The target is a PilZ domain-containing protein from an unclassified Sphingomonas.

Target sequence: MNTAGLRTSIDDRSEPRIDVIHRTRLTGADGVDRLVTVVNVSARGLMVRVEGDHAEGDCVQIILPRVGKVAAQVRWSLGGRIGCRLDRMIGMSDYHAILQAMRRA

Starting nanobody, numbered sequentially along the chain: QVQLQESGGGLVQPGGSLRLSCAASGLTFPPFAMSWYRQAPGKERELVATTINEGGTTQYADSVKGRFTISRDNAKNTVSLQMNSLKPEDTAVYYCNLMFTIDGDPYYYWGQGTQVTVSS

The predicted pose of the binder on its target:
């Protein structure tokens, strides 16, 4: 039975989600470059600490290790964090390399 | 099967205090945020306070800063809102909210609401 607003099988995902602390740059929908902190990463999503107003639906670009600038859409904003869904899923070899780079930082 | 049960609402005189509580059950993993919202008659629902599972951050609406304190009890999966120095403007239905995040997307659960009335 599906619960409202909750995805089934999230505990069984094959794509790992990792809490990180990775400083990088984000270009907002306003075109302004900001120093930000990525605090959670998966193959399709990012959580970012960022100052300023970012609205659901805003298109942003975020620099990640190994893959460079990636496009994403803001899905939520709360408490100085935004949740971003990447326009394209990160392939597993790239995702592994990104995690390695973020953990060593 | 996430269920939220709110309690602690009621009638109080201006300057008084109330403590709201929300017990969550059926959780399969921790929510990113536990929050209180409120809605006064004829007005839109607004965020009052939030406690965020990343970095231990709390955030408050400007209208309640210094008067309200949000806290959580991880052992009981309970979030509470201590409301001090209450004003007639605080009169509203208060809603507990859980937010989960998966792959950048948000997922929300809402309580049924508890009435707070500040009146002489």
């Amino acid at each position: 039975m599906n619960t409202a607003g909750l995805r089934t099988s999230i505990d069984d995902r094959s794509e790992p989600r990792i809490d990180v602390i990775h400083r990088t740059r984000l270009t907002g929908a306003d075109g302004v470059d900001r120093l930000v902190t990525v605090v959670n990463v998966s193959a399709r999503g990012l959580m970012v600490r960022v100052e300023g107003d970012h609205a659901e639906g805003d298109c942003v670009q975020i620099i990640l290790p190994r893959v460079g600038k990636v496009a994403a859409q803001v899905r939520w904003s709360l408490g100085g964090r935004i949740g971003c869904r990447l326009d394209r899923m990160i392939g597993m070899s790239d995702y592994h390399a990104i995690l390695q780079a973020m953990r060593r930082a | 099967q996430v269920q939220l049960q709110e309690s602690g609402g009621g009638l109080v005189q201006p300057g008084g205090s109330l403590r709201l509580s929300c017990a969550a059950s059926g959780l399969t993993f921790p929510p990113f945020a536990m929050s209180w919202y409120r809605q006064a008659p004829g007005k839109e629902r607004e965020l009052v306070a939030t406690t965020i599972n990343e970095g231990g951050t709390t955030q408050y609406a400007d209208s309640v800063k210094g008067r309200f304190t949000i806290s959580r009890d991880n052992a009981k999966n309970t979030v509470s809102l201590q409301m001090n120095s209450l004003k007639p403007e605080d009169t509203a239905v208060y809603y507990c909210n859980l937010m989960f995040t998966i792959d950048g997307d948000p997922y929300y659960y809402w309580g049924q609401g508890t009435q707070v009335t500040v009146s002489s």

All structures and binding effects described here are computed estimates that await experimental confirmation.

## Round 1: M99 and I102

Modeling suggests that, with the replacements M99→V and I102→F in CDR3, the binder loses affinity. The shorter V99 gives up methionine's packing against target W76, while F102 lies against target R13 instead of I10. Either change could be responsible, and the starting design is kept.

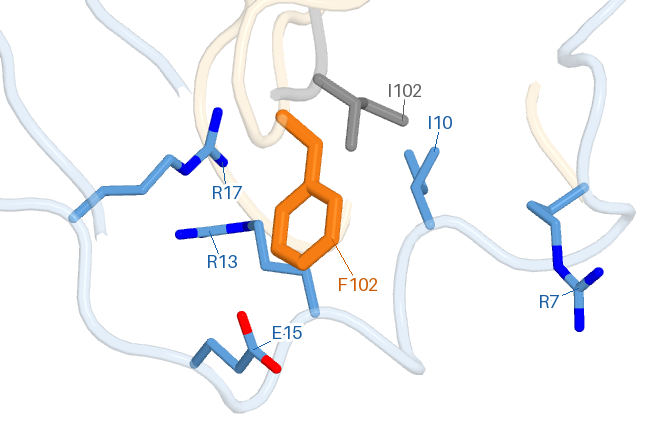
I102→F near target I10 and R13, with the old side chain gray, the new one orange and target residues blue. The close-ups each come from a single predicted structure, whose polar contacts are dashed; the text goes by what most predictions agree on, which may be fewer bonds.

## Round 2: D103

D103→T likely makes the nanobody a looser binder than the starting design, according to the prediction. Aspartate hydrogen-bonds to target S42, rests against R44 and forms a backbone hydrogen bond with R85. Threonine only grazes these residues, suggesting that this arginine-flanked site rewards aspartate's hydrogen bonding and perhaps its charge.

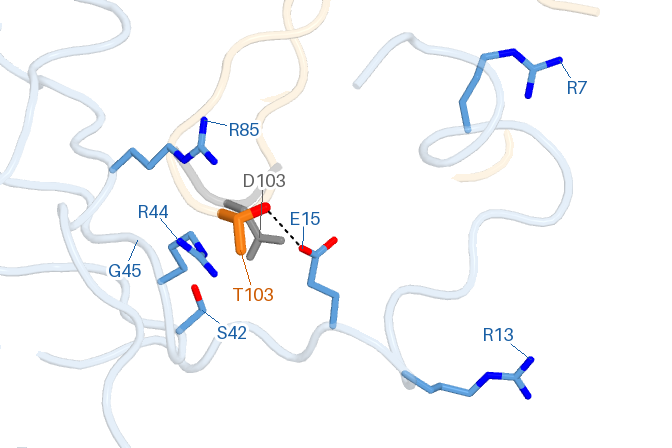
D103→T beside target S42, R44 and R85.

## Round 3: E54 and Y109

Carrying E54→W and Y109→W, the binder is predicted to attach less firmly. In CDR2, W54 contacts target D19, V39, N40 and M47, and in CDR3, W109 newly reaches target G5 and L6. However, glutamate's salt bridges to target R49 and R81 disappear, a loss that plausibly outweighs the added packing.

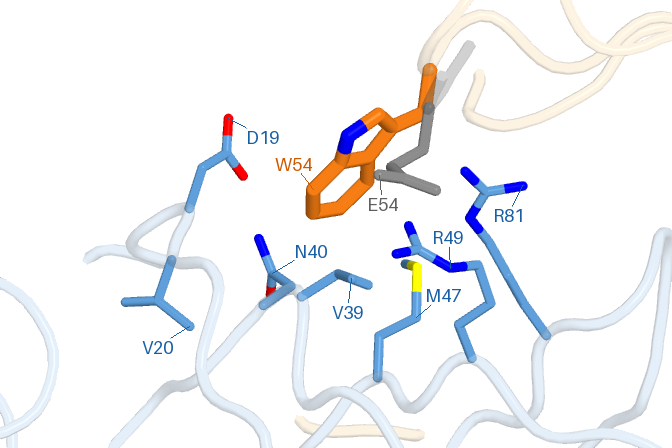
E54→W among target V39, M47, R49 and R81.

## Round 4: F100, T101 and Y108

The variant with F100→L, T101→Y and Y108→R is expected to bind far less tightly than the starting design. L100 meets target I10, Y101 hydrogen-bonds to the target backbone at L46 and C84, and R108 pairs with target E56. Yet the binder shifts, breaking the backbone hydrogen bonds from its E54 and G104 to target R81 and W76. Tyrosine may be too large for threonine's place against W76.

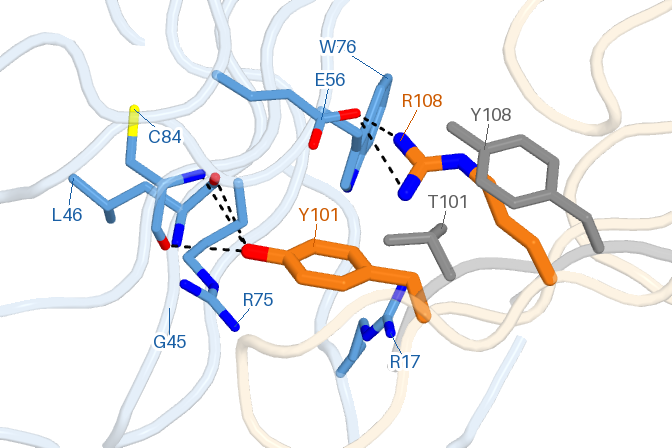
T101→Y and Y108→R with target L46, E56, W76 and C84.

## Round 5: D103, P106 and Y109

For D103→T, P106→D and Y109→F, the computed verdict is a severely impaired binder. The variant cannot be placed reliably, so its contacts are unknown. It repeats the unfavorable replacement of round 2 and removes a proline that lies against target R75 and W76, which may compound the damage.

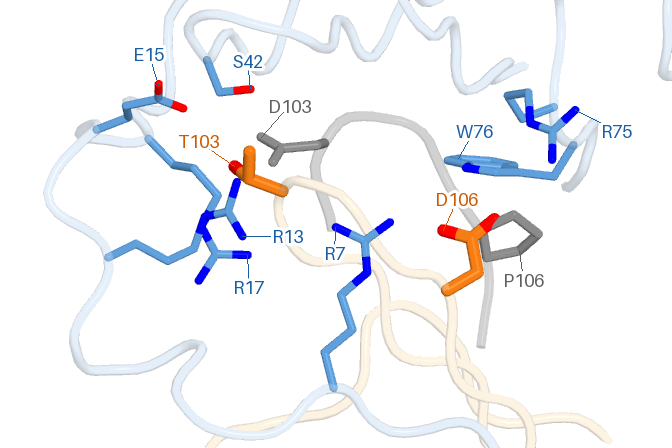
D103→T and P106→D laid onto the earlier pose, near target S42, R75 and W76.

## Round 6: T50 and G104

Modeling suggests that T50→I with G104→R costs the binder much of its affinity. No dependable binding geometry emerges. In the starting design, T50 touches target L78, and G104 forms a backbone hydrogen bond with target W76. Such a close approach may leave little room for arginine.

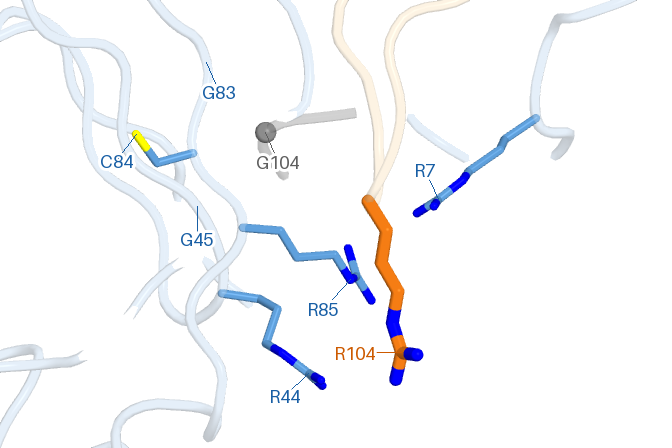
G104→R superimposed on the earlier pose, near target R44, C84 and R85.

## Round 7: T101, P106 and Y107

Together, T101→D, P106→Y and Y107→W are predicted to make a much looser binder. The original T101 and P106 both rest on target W76, and Y107 hydrogen-bonds to target R7. Adding charge and bulk around the tryptophan could be disruptive, but the modelled complex is too uncertain to show this.

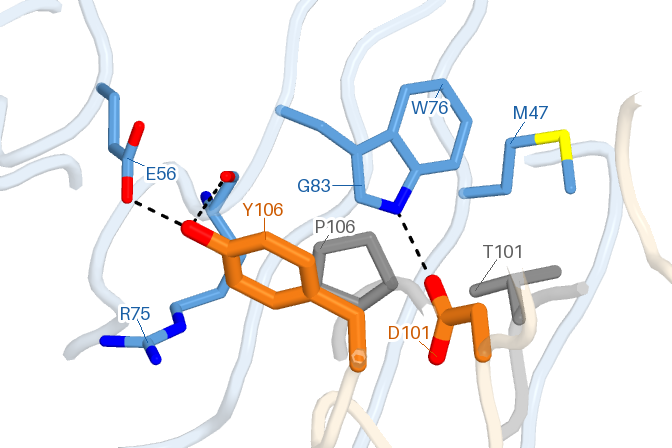
P106→Y and T101→D around target M47, R75 and W76.

## Round 8: D105, P106 and Y109

Carrying D105→Y, P106→F and Y109→V, the binder is expected to attach far less firmly. Its placement is again unresolved. Neutral tyrosine cannot reproduce the salt bridges from D105 to target R75 and R85, and F106 may crowd target W76. The starting design remains the best design so far.

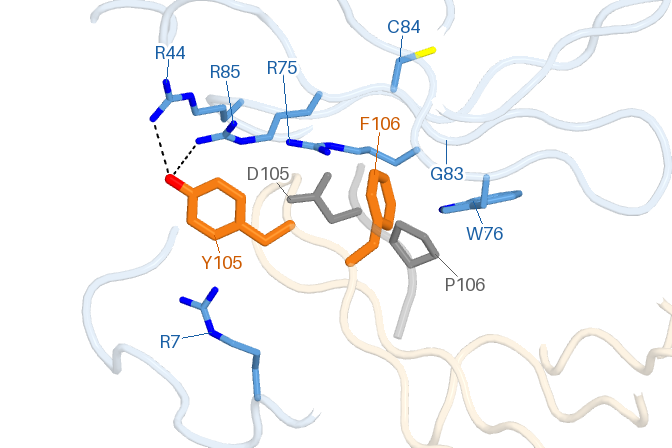
P106→F and D105→Y near target R75, W76 and R85.

## Round 9: I102

The I102→Y variant should, by prediction, bind more tightly than the starting design. Isoleucine contacts target I10, whereas tyrosine spreads across I10, R13 and P16. Its broad ring and polar tip plausibly suit this mixed nonpolar and charged surface. Round 1 paired phenylalanine here with another replacement, so it cannot establish whether the hydroxyl matters. Y102 is carried forward.

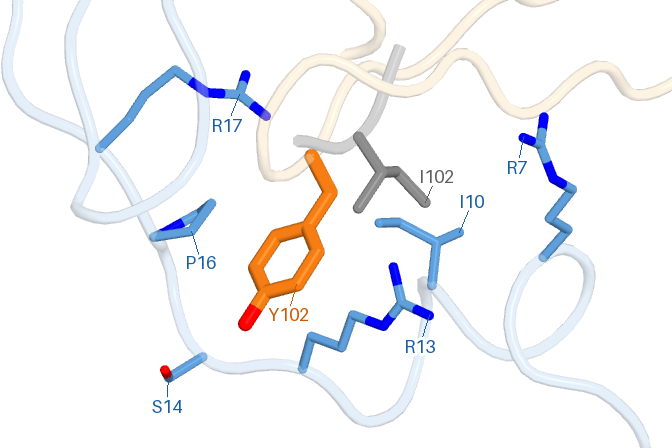
I102→Y beside target I10, R13 and P16.

## Round 10: I52 and Y102

With I52→L and Y102→I, the computed verdict is a binder roughly equivalent to the best design so far. L52 keeps target L78 and G79 and adds R81, while I102 surrenders tyrosine's packing. A gain may be offsetting a loss, although leucine is not tested alone. Neither replacement is kept.

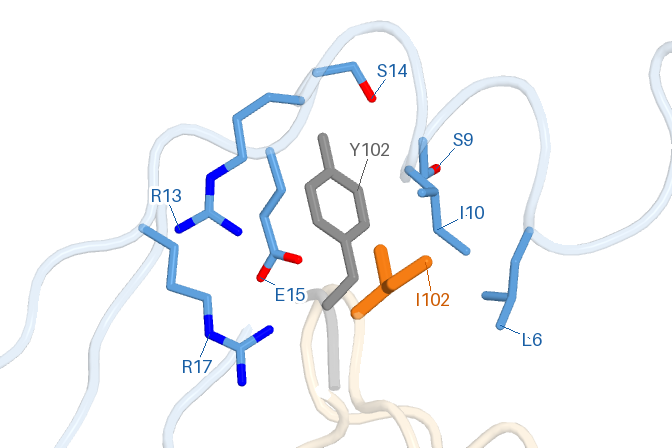
Y102→I near target L6, S9, I10 and R13.

## Round 11: D105, P106 and Y108

Modeling suggests that, upon D105→E, P106→A and Y108→H, the binder gains affinity. In a shifted pose, E105 preserves the salt bridges to target R75 and R85 and now also lies along R85. A106 retains target W76 but releases R75, and H108 has no stable partner. Glutamate's reach and a backbone freed of proline may improve the fit. All three replacements are carried forward.

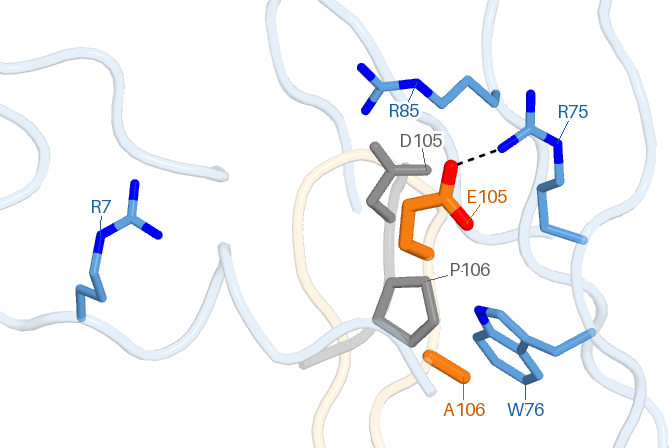
D105→E and P106→A with target R75, W76 and R85.

## Round 12: T57, E105 and A106

T57→S, E105→D and A106→P are predicted to make the binder looser than the best design so far. S57 loses threonine's hydrogen bond to target R81. D105 keeps its salt bridges but packs less, while P106 regains target R75. This is consistent with a preference for E105 and A106, though serine could also explain the decline.

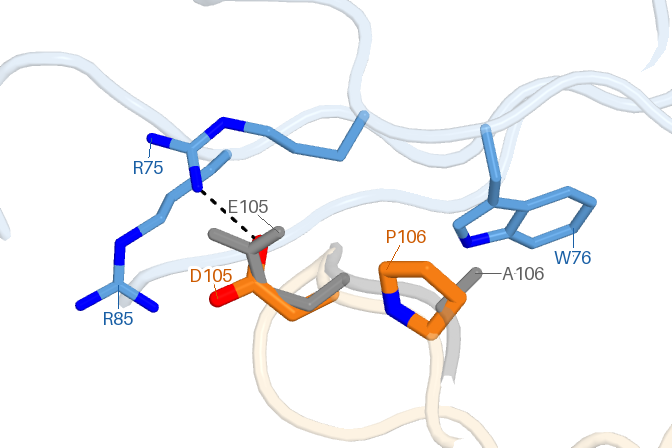
E105→D and A106→P beside target R75, W76 and R85.

## Round 13: F29 and F32

Carrying F29→E and F32→V in CDR1, the binder is expected to attach more firmly. F29 has no consistent contact by this stage, whereas E29 forms a salt bridge with target R17. V32 keeps target M47 but leaves W76 and R81, and binder I52 now reaches that arginine. The charge pair and reduced bulk may both help, and both replacements are carried forward.

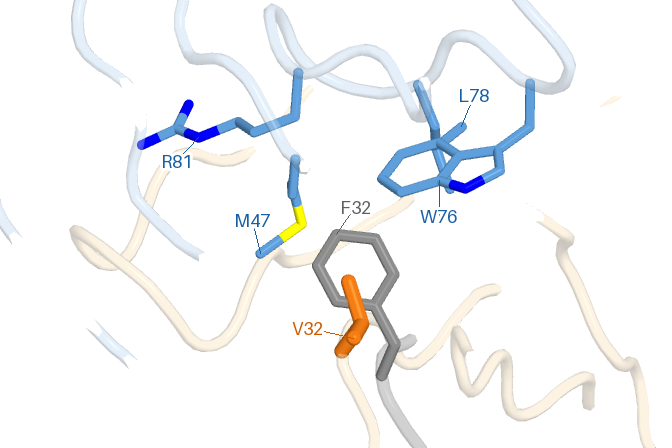
F32→V among target M47, W76 and R81.

## Round 14: A33, T57 and D103

The variant with A33→F, T57→S and D103→Q is predicted to bind less tightly than the best design so far. F33 covers target W76, L78 and G79, but binder I52 loses the latter two. S57 again forfeits the hydrogen bond to target R81, and Q103 bonds to target E15 instead of S42. The new contacts seem a poor exchange for the old.

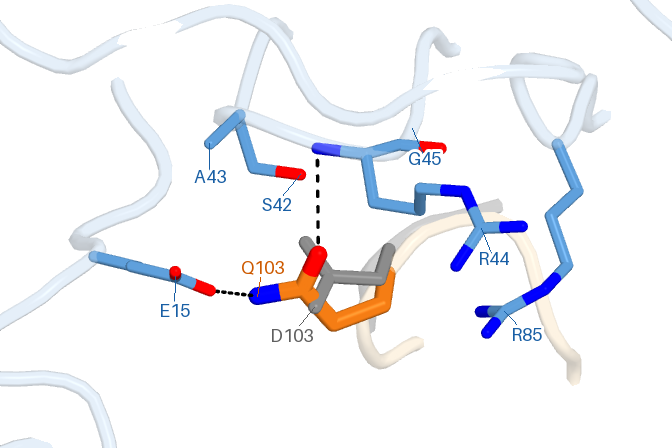
D103→Q near target E15, S42, R44 and R85.

## Round 15: I52 and H108

For I52→D with H108→T, the computed verdict is a greatly impaired binder. No trustworthy pose is found. Since H108 only brushes target T3, the likelier cause is a carboxylate replacing the hydrophobic side chain that sits against target L78, G79 and R81.

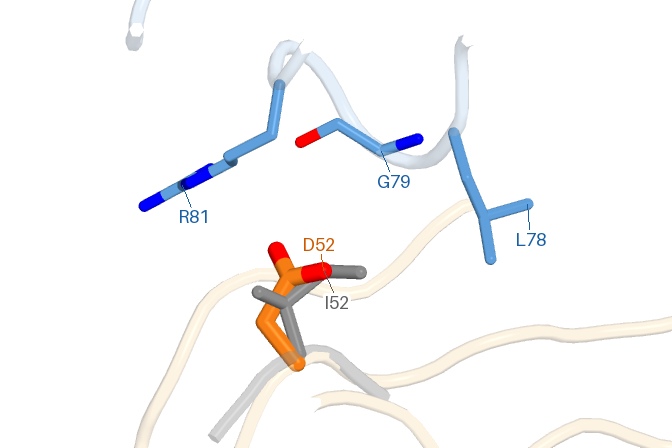
I52→D laid onto the earlier pose, beside target L78, G79 and R81.

## Round 16: V32, I52 and Y107

Modeling suggests that V32→I, I52→V and Y107→F lower the binder's affinity. Their own contacts do not explain this: I32 and V52 keep the same partners, and position 107 has no steady partner before or after. The binder moves, however, and its E54 loses the salt bridges to target R49 and R81, a possible indirect cost.

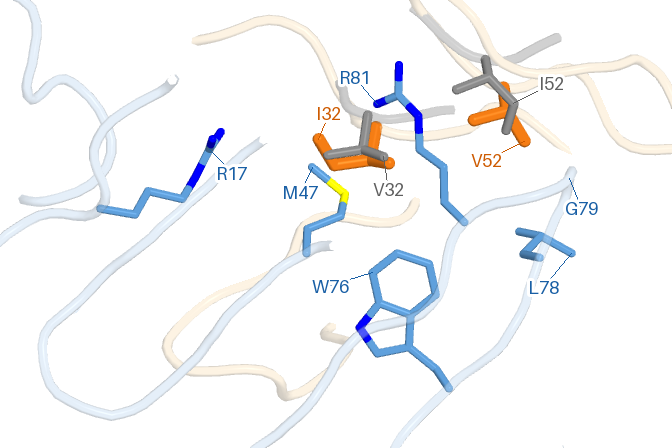
I52→V and V32→I with target M47, L78, G79 and R81.

## Round 17: T101 and G104

T101→S with G104→D is expected to give a looser binder than the best design so far. S101 holds target W76 but loses the backbone hydrogen bond to R17. D104 pairs with target R17 and drops glycine's backbone bond to W76. As the pose shifts, binder E29 and D103 lose their bonds to target R17 and S42, so the added acid may compete with existing interactions.

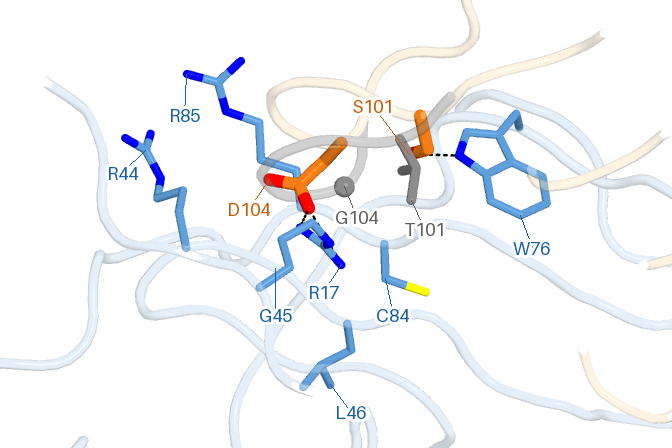
G104→D and T101→S near target R17, W76 and R85.

## What the predictions favor

The best design overall comes from round 13 and combines F29→E, F32→V, I102→Y, D105→E, P106→A and Y108→H. It is predicted to bind far better than the starting design.

Final sequence: QVQLQESGGGLVQPGGSLRLSCAASGLTEPPVAMSWYRQAPGKERELVATTINEGGTTQYADSVKGRFTISRDNAKNTVSLQMNSLKPEDTAVYYCNLMFTYDGEAYHYWGQGTQVTVSS

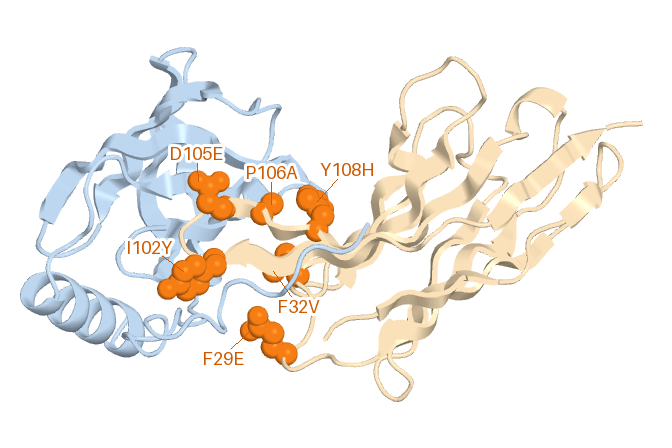
The final complex, with the target pale blue, the binder pale orange and side chains that differ from the start as orange spheres.

The predictions favor well-placed acids facing this target's arginines: binder E29 against R17, E54 against R49 and R81, and E105 against R75 and R85. Hydrogen bonds from binder D103 to target S42 and from binder T57 to target R81 also appear worth preserving.

Around target M47, W76 and L78, they favor nonaromatic, largely nonpolar side chains, supplied by binder V32, I52, M99, T101 and A106, with glycine at 104 for close backbone contact. Tyrosine at 102 is the only improvement isolated by a single replacement, although its partners vary and it finally rests on target R7.

The predictions discourage removing the binder's acids, placing charge at 52 or 104, and introducing large rings at 101 or 106. Most of these cautions come from combined replacements, but they suggest that new contacts seldom pay when they displace established salt bridges and hydrogen bonds.